# Designing a minibinder against a flavodoxin-like protein

The target is a bacterial flavodoxin-like domain-containing protein.

Target sequence: MSNQSIKIIYASTSGNVEVVCDTVAEFLKEKGIESELFRSEQTSIDLIRENSLFLFATSTWENGTLNPFYMKLYKEMNELDLTGKRAGFIGLGDIRYEPVLFCAGLDVLKKRFTEKGGEEIHVNLKLNGDPYEFLDTVVKIWVDNFIKVLNKENDSKK

Starting binder: MTEEEKELAKKVIEKTRKELAKEGLEINYAYVRTVKDGNEKVPAVKFIIRRADAPDRSPHTNVLLITFRLNGKEIDRRPLR

Predicted structure:
């Protein structure tokens, strides 16, 4: 059974996405799965080019747009063929915006990833407001299920 | 976390709470995670900090993220607003 190293790339303005991603990484570690965290604004596109398994995480920006901290990587993805790459997606938003705009910044990033050939491999994690009370509940369950989906996909490639 | 690491984290949190109060700041969230300090991965306490007089709890009231090793050494500080 393969335990692929997961590259977690995140954009965090208020610190909340960072809290979630740190927590995800710790739960993965508890299950023996290696991961490494990268701030999107400090990440070379080579990280994406050279690896195959990712978690992309971001908050939604003004009027449902992509967080500016992700803009460099977002633009650079347009020049890549992402076939063979797999990713989970984590978004933070505020439901007081209309449901159509809830976590829409994540959807922008996901659309580019899949249009360039990448595979979305699990239901998105979308959190409303402050994540702190959901870390040991919603987030933990999401990570457990992500691992199950990942193991099932790895087995099906045999 | 070992019990020793939990006790050290509690001391960092208590000291930080007292220092922040002097500056009109409060801890919004504190947590312990493994972080990089140079080439070393170490347990650290991370703090999401807001103004104590903030009128609501929205994310834009968060002003600072600080990271301390369990021995109390600050290894990172990032403004959030």
């Amino acid at each position: 059974m393969s335990n692929q190293s997961i590259k977690i790339i995140y954009a965090s303005t208020s610190g909340n996405v960072e809290v979630v991603c740190d927590t995800v990484a710790e739960f993965l570690k508890e299950k023996g799965i290696e991961s490494e965290l990268f701030r999107s604004e400090q990440t070379s596109i080579d990280l994406i080019r050279e690896n195959s398994l990712f978690l992309f995480a971001t908050s939604t920006w003004e009027n449902g747009t992509l967080n500016p901290f992700y803009m460099k990587l977002y633009k650079e993805m347009n020049e890549l063929d992402l076939t063979g790459k797999r990713a989970g997606f984590i978004g933070l938003g505020d439901i007081r915006y209309e449901p159509v705009l809830f976590c829409a910044g994540l959807d922008v990033l996901k659309k580019r990833f899949t249009e360039k050939g990448g595979e979305e491999i699990h239901v998105n994690l979308k959190l409303n407001g402050d994540p702190y009370e959901f870390l040991d509940t919603v987030v933990k369950i999401w990570v457990d299920n992500f691992i199950k989906v990942l193991n099932k996909e790895n087995d099906s490639k045999k | 976390m070992t019990e020793e690491e939990k006790e050290l984290a509690k001391k960092v949190i208590e000291k930080t709470r007292k220092e922040l109060a002097k500056e009109g700041l409060e801890i919004n969230y504190a947590y312990v995670r493994t972080v990089k300090d140079g080439n070393e991965k170490v347990p650290a306490v991370k703090f999401i900090i807001r103004r104590a007089d903030a009128p609501d709890r929205s994310p834009h009231t968060n002003v600072l993220l600080i990271t301390f090793r369990l021995n109390g050494k600050e290894i990172d500080r990032r403004p959030l607003r």

All structures and binding outcomes here are computed predictions, not measurements.

## Trial 1: R to K at position 57, D to E at position 76

With these substitutions in the binder, the target is predicted to be engaged better than by the starting design. The contacts do not explain why: loop residue 57 only grazes target D130 either way, and E76, on strand 4, brings its negative charge near target E18. Neither can be credited alone, and both carry forward into the reference, the best design so far.

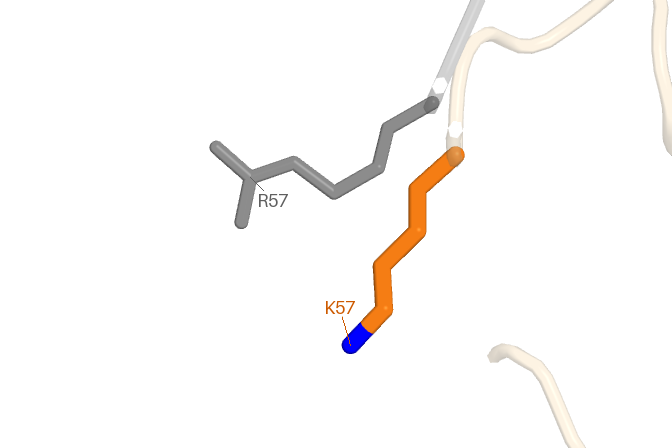
R to K at position 57, old side chain gray and new orange; target residues, blue in other close-ups, are too distant to appear. Here and below, any dashes link polar atoms that lie close in one sampled model; the text follows the consensus of the predictions, so the two can differ.

## Trial 2: R to D at position 78

As modelled, this substitution is a large loss for binding. On strand 4, R78 forms a salt bridge with target E18 and lies against target R39 despite their like charges. Aspartate holds neither, and the missing bridge probably matters most.

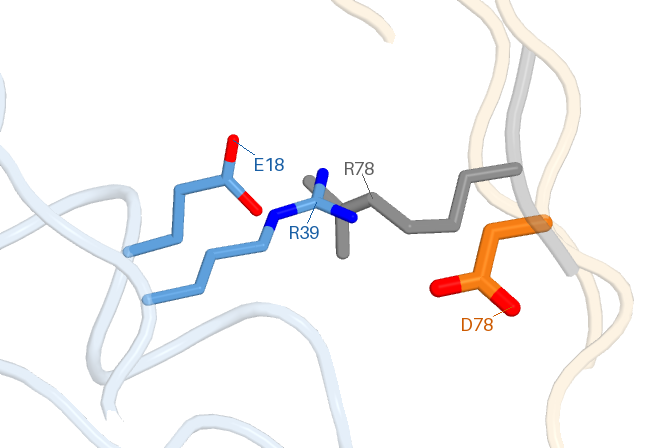
R to D at position 78, with target E18 and R39.

## Trial 3: N to K at position 28

The predicted outcome of this substitution is an improvement. Lysine, on strand 1, rests against target Y132 as asparagine does and adds a salt bridge to target D130. That charge pair plausibly outweighs a lost contact between binder R81 and target W61. K28 joins the reference.

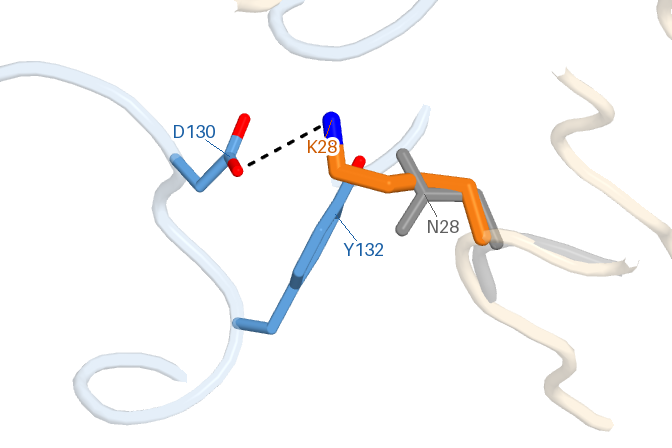
N to K at position 28, with target D130 and Y132.

## Trial 4: R to T at position 81

With threonine ending the binder, predicted engagement is about as good as the reference's. R81 makes a backbone-to-backbone hydrogen bond with target T13, which threonine merely brushes, so that bond seems to contribute little. The reference keeps R81.

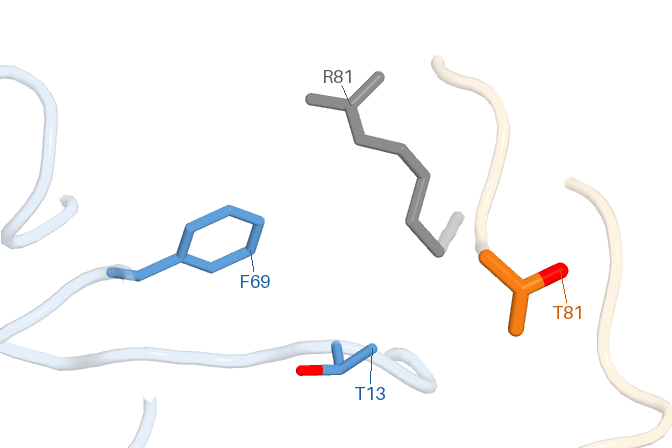
R to T at position 81, with target T13 and F69.

## Trial 5: I to D at position 48, R to L at position 81

In the prediction, this pair is a heavy loss for binding. I48, on strand 2, covers target G15 and V19, whereas aspartate turns to hydrogen-bond with target Y132. L81 loses the backbone bond to target T13. Since trial 4 tolerates losing that bond, placing a charge at a nonpolar contact is the likelier cause, though it is not isolated.

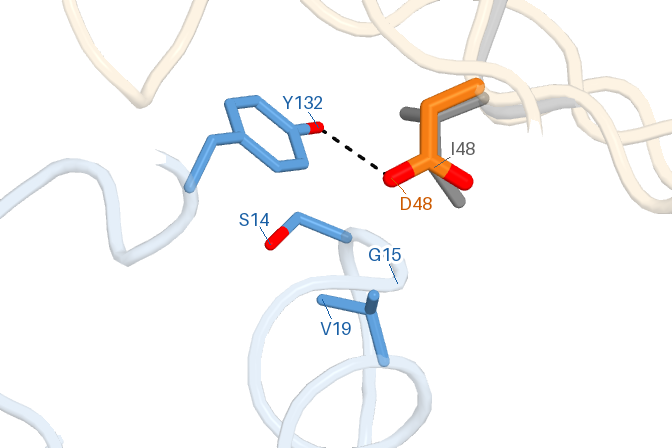
I to D at position 48, with target S14, G15, V19 and Y132.

## Trial 6: Y to R at position 29, L to I at position 80

The computed outcome of these substitutions is a large loss. The Y29 ring, on strand 1, lies against target V19, Y132 and L135, of which arginine retains only Y132. Loop residue 80 keeps target S14 but loses G15. Thinner packing at either site could be responsible.

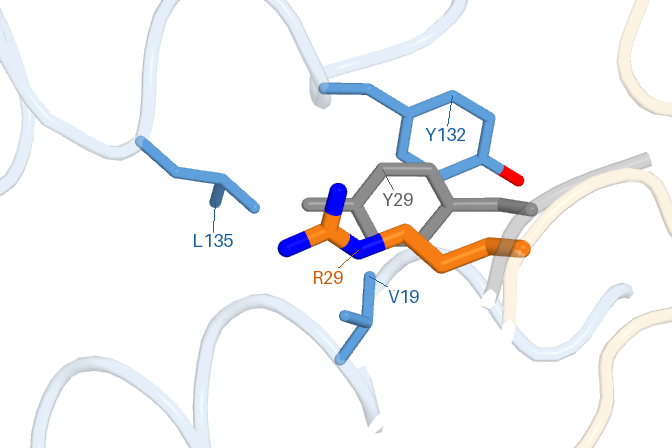
Y to R at position 29, with target V19, Y132 and L135.

## Trial 7: Y to D at position 31, R to F at position 78

With both in place, predicted engagement falls far below the reference's. Y31, on strand 1, normally contacts target V19 and hydrogen-bonds to target D22. Aspartate there could repel D22, and phenylalanine cannot replace the salt bridge to target E18. The variant cannot be placed reliably, so its contacts are unknown.

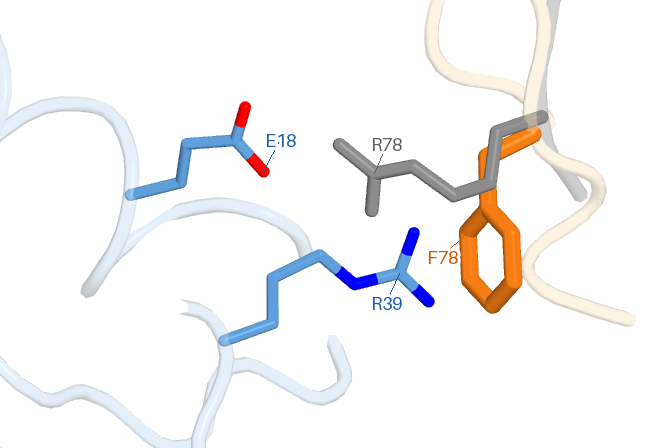
R to F at position 78, overlaid on the reference pose, with target E18 and R39.

## Trial 8: L to E at position 65

As the model sees it, this substitution is a major loss for binding. L65, on strand 3, sits against target E18. Glutamate puts a negative charge beside that acid, making repulsion the natural explanation.

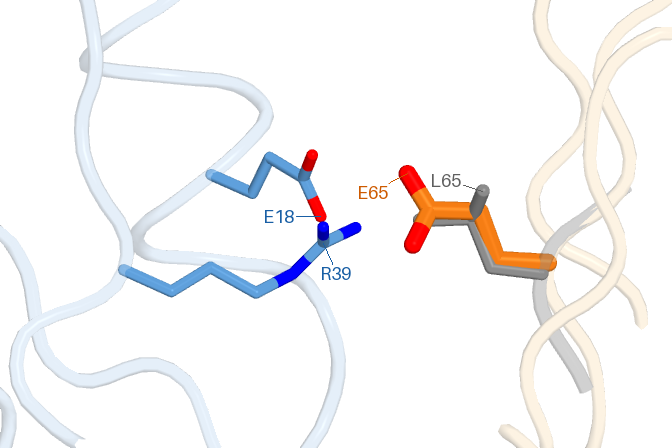
L to E at position 65, with target E18 and R39.

## Trial 9: R to Q at position 78

The predicted result of this substitution is a loss. Glutamine hydrogen-bonds to target R39 but gives up the salt bridge to target E18. The drop is milder than with aspartate, suggesting that this position prefers positive to neutral, and neutral to negative.

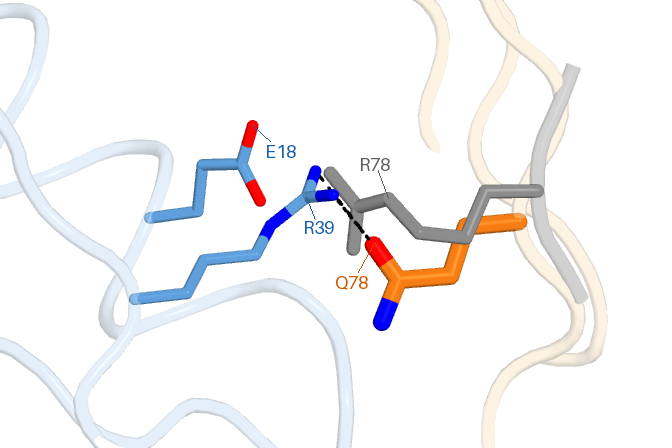
R to Q at position 78, with target E18 and R39.

## Trial 10: Y to L at position 31, K to R at position 46

With this pair, the target is expected to be engaged far worse than by the reference. Leucine lacks the hydroxyl that Y31 offers target D22. Arginine keeps the charge of K46, which bridges target E18 and D22 from strand 2, but changes its shape. No dependable pose emerges, and the two effects cannot be separated.

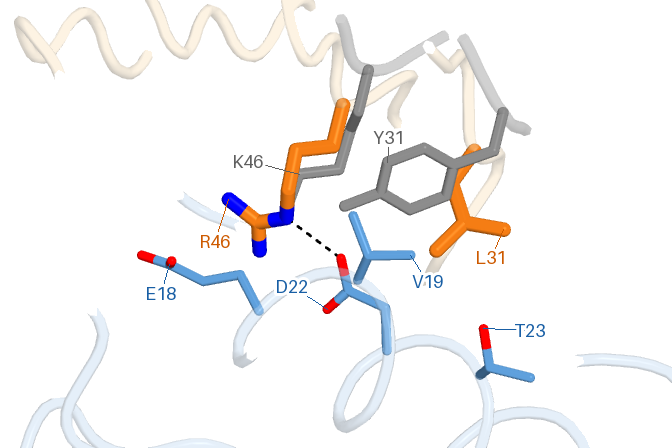
Y to L at position 31 and K to R at position 46, with target E18, V19, D22 and T23.

## Trial 11: K to G at position 28, R to Q at position 78

As computed, these substitutions are a large loss for binding. Q78 again trades the bridge to target E18 for a hydrogen bond to target R39. Glycine forfeits the bridge to target D130 and most contact with target Y132. The drop exceeds that of Q78 alone, supporting a contribution from K28.

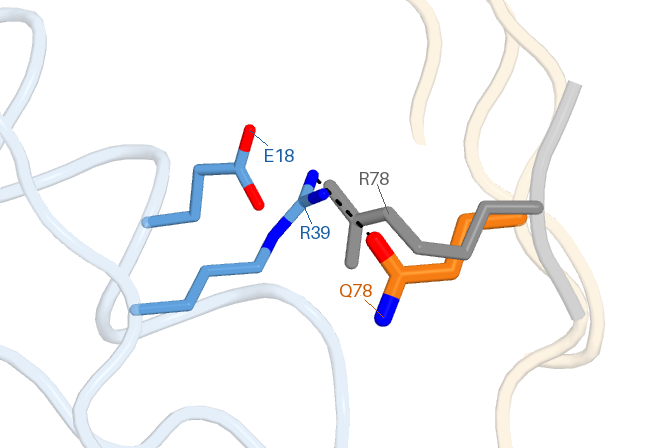
R to Q at position 78, with target E18 and R39.

## Trial 12: I to M at position 48

The modelled outcome of this substitution is a steep loss. Methionine still meets target G15 but no longer V19. Hydrophobicity alone appears insufficient: branched isoleucine probably fits against the target's valine in a way the flexible chain does not.

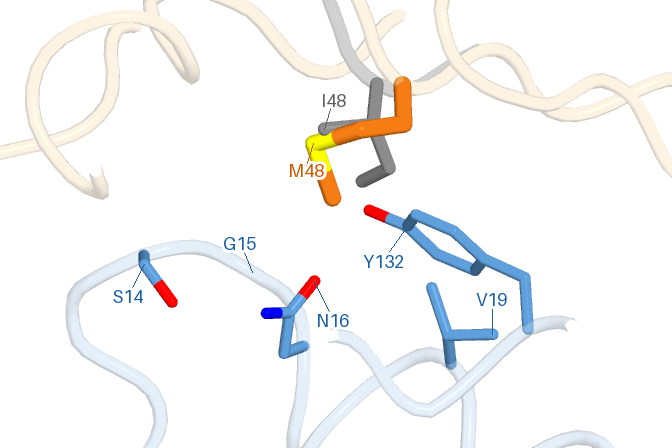
I to M at position 48, with target residues including G15 and V19.

## Trial 13: K to A at position 46, L to F at position 80

With these substitutions, predicted engagement is far worse than the reference's. Alanine abandons the salt bridges to target E18 and D22, while phenylalanine preserves contact with target S14 and G15. Binder R33 pairs with target D22 and leaves T23 and E26. The lost lysine is the likelier cause, although F80 may contribute.

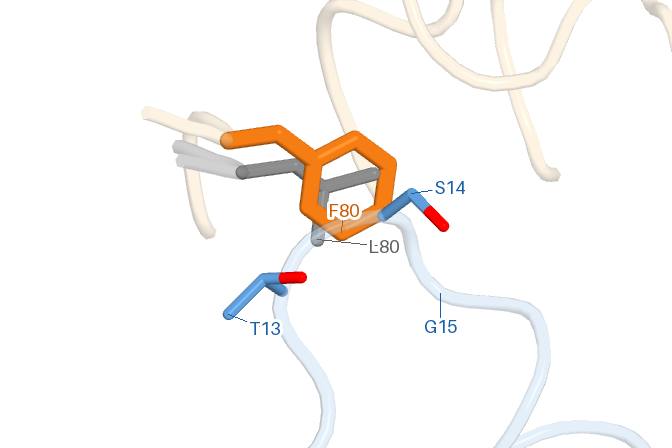
L to F at position 80, with target T13, S14 and G15.

## Trial 14: Y to K at position 31, L to M at position 80

In the model, this pair is a severe loss for binding. Residue 31 leaves target V19 and D22 for a salt bridge with target E26, and methionine loses target G15. Binder R33 gains bridges to target D22 and E26, while binder Y29 loses target L135. Extra charge pairs apparently cannot repay the lost packing.

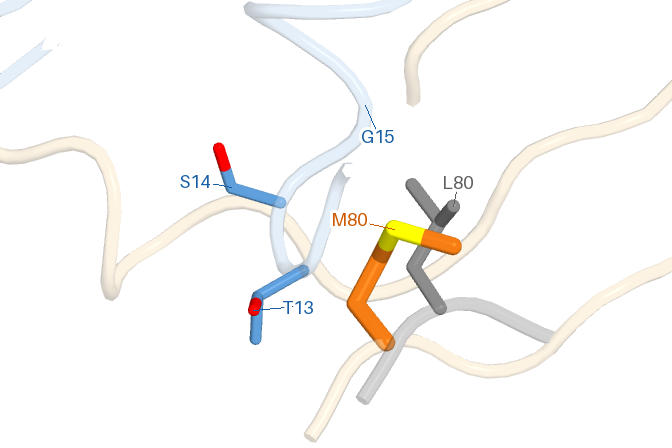
L to M at position 80, with target T13, S14 and G15.

## Trial 15: Y to F at position 29, K to R at position 57

The predicted outcome of this pair is an improvement. F29 keeps tyrosine's contacts with target V19, Y132 and L135, and the restored R57 still only skims target D130, so the contacts leave the gain unexplained. The largely nonpolar patch may prefer a ring without a hydroxyl, but that change is not tested alone. Both enter the reference.

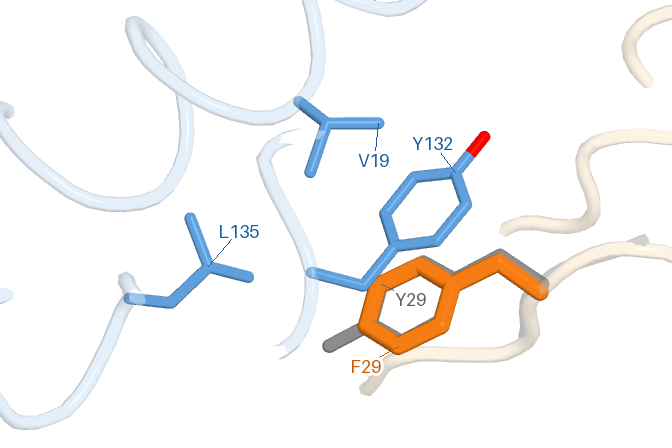
Y to F at position 29, with target V19, Y132 and L135.

## Trial 16: R to L at position 33, R to H at position 78

With both arginines replaced, computed engagement is far poorer than the reference's. R33, on strand 1, normally lies along target D22, T23 and E26, hydrogen-bonding to T23. Leucine's side chain cannot make that bond, and mostly neutral histidine is a weak partner for target E18. Either may matter, but the variant's placement is too uncertain to tell.

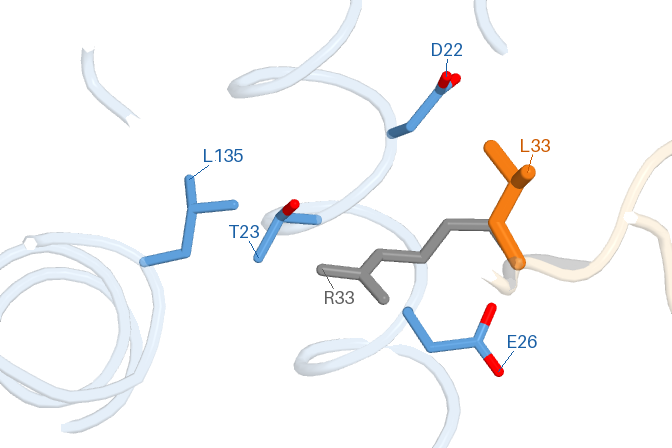
R to L at position 33, overlaid on the reference pose, with target D22, T23, E26 and L135.

## Trial 17: L to A at position 65, L to R at position 80

As predicted here, these substitutions are a large loss for binding. Alanine no longer reaches target E18, and arginine exchanges leucine's fit against target S14 and G15 for glancing contact with T13 and S14. Both remove leucine packing, which plausibly explains the result.

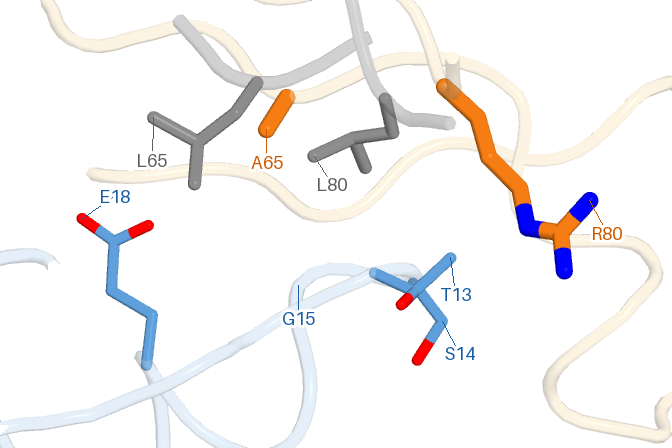
L to A at position 65 and L to R at position 80, with target T13, S14, G15 and E18.

## Trial 18: Y to R at position 31, I to P at position 48

The computed result of this pair is a sharp loss. The binder shifts: R31 pairs with target D136, P48 meets target Y132, and both leave target V19. Other salt bridges form, but binder K28 loses its bridge to target D130. Proline may also distort strand 2, since it lacks a backbone hydrogen-bond donor.

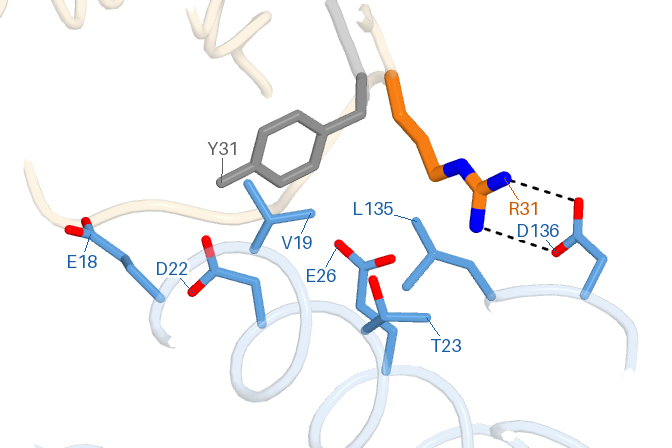
Y to R at position 31, with target residues including V19, D22 and D136.

## Trial 19: K to Y at position 46

With tyrosine here, the target is predicted to be engaged far worse than by the reference. No trustworthy pose is found. A bulky, neutral ring cannot reproduce lysine's salt bridges to target E18 and D22, which is the probable cause.

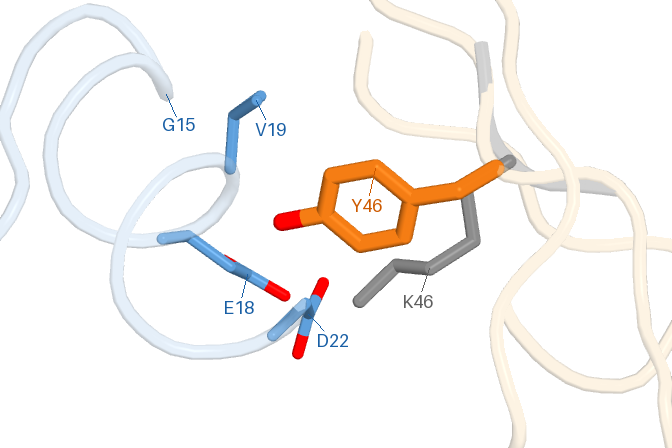
K to Y at position 46, overlaid on the reference pose, with target G15, E18, V19 and D22.

## The final design and what the target wants

The best design comes from trial 15: MTEEEKELAKKVIEKTRKELAKEGLEIKFAYVRTVKDGNEKVPAVKFIIRRADAPDRSPHTNVLLITFRLNGKEIERRPLR

It carries N to K at position 28, Y to F at position 29 and D to E at position 76, with position 57 back to arginine. It is predicted to bind far better than the start, through a confidently modelled interface.

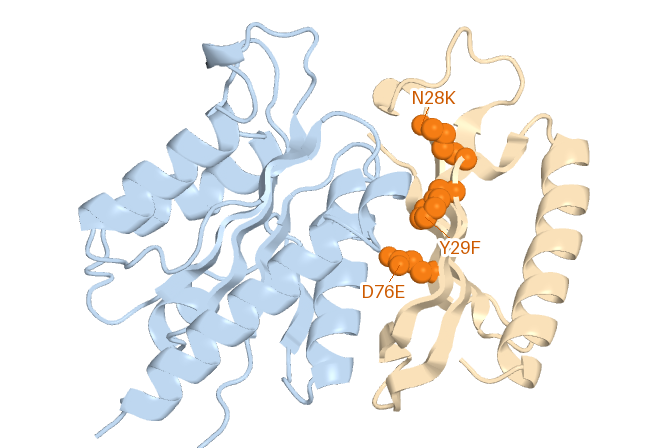
The final complex, target pale blue and binder pale orange, with side chains that differ from the start as orange spheres.

The predictions favor positive binder residues facing the target's acids: K28 for D130, K46 for E18 and D22, and R78 for E18. They also favor close packing around target V19, supplied by aromatic F29, branched I48 and Y31, which also hydrogen-bonds to target D22.

Around this core, the favored binder keeps L65 against target E18, L80 against target S14 and G15, and R33 along the helix bearing target T23. The evidence for binder positions 29, 31, 33 and 80 comes only from paired substitutions and is less certain.

The predictions disfavor acids at binder positions 65 and 78, and probably at 31 and 48, as well as trading packing for extra salt bridges. Shape appears to count alongside chemistry, since even methionine in place of I48 is predicted to cost a great deal.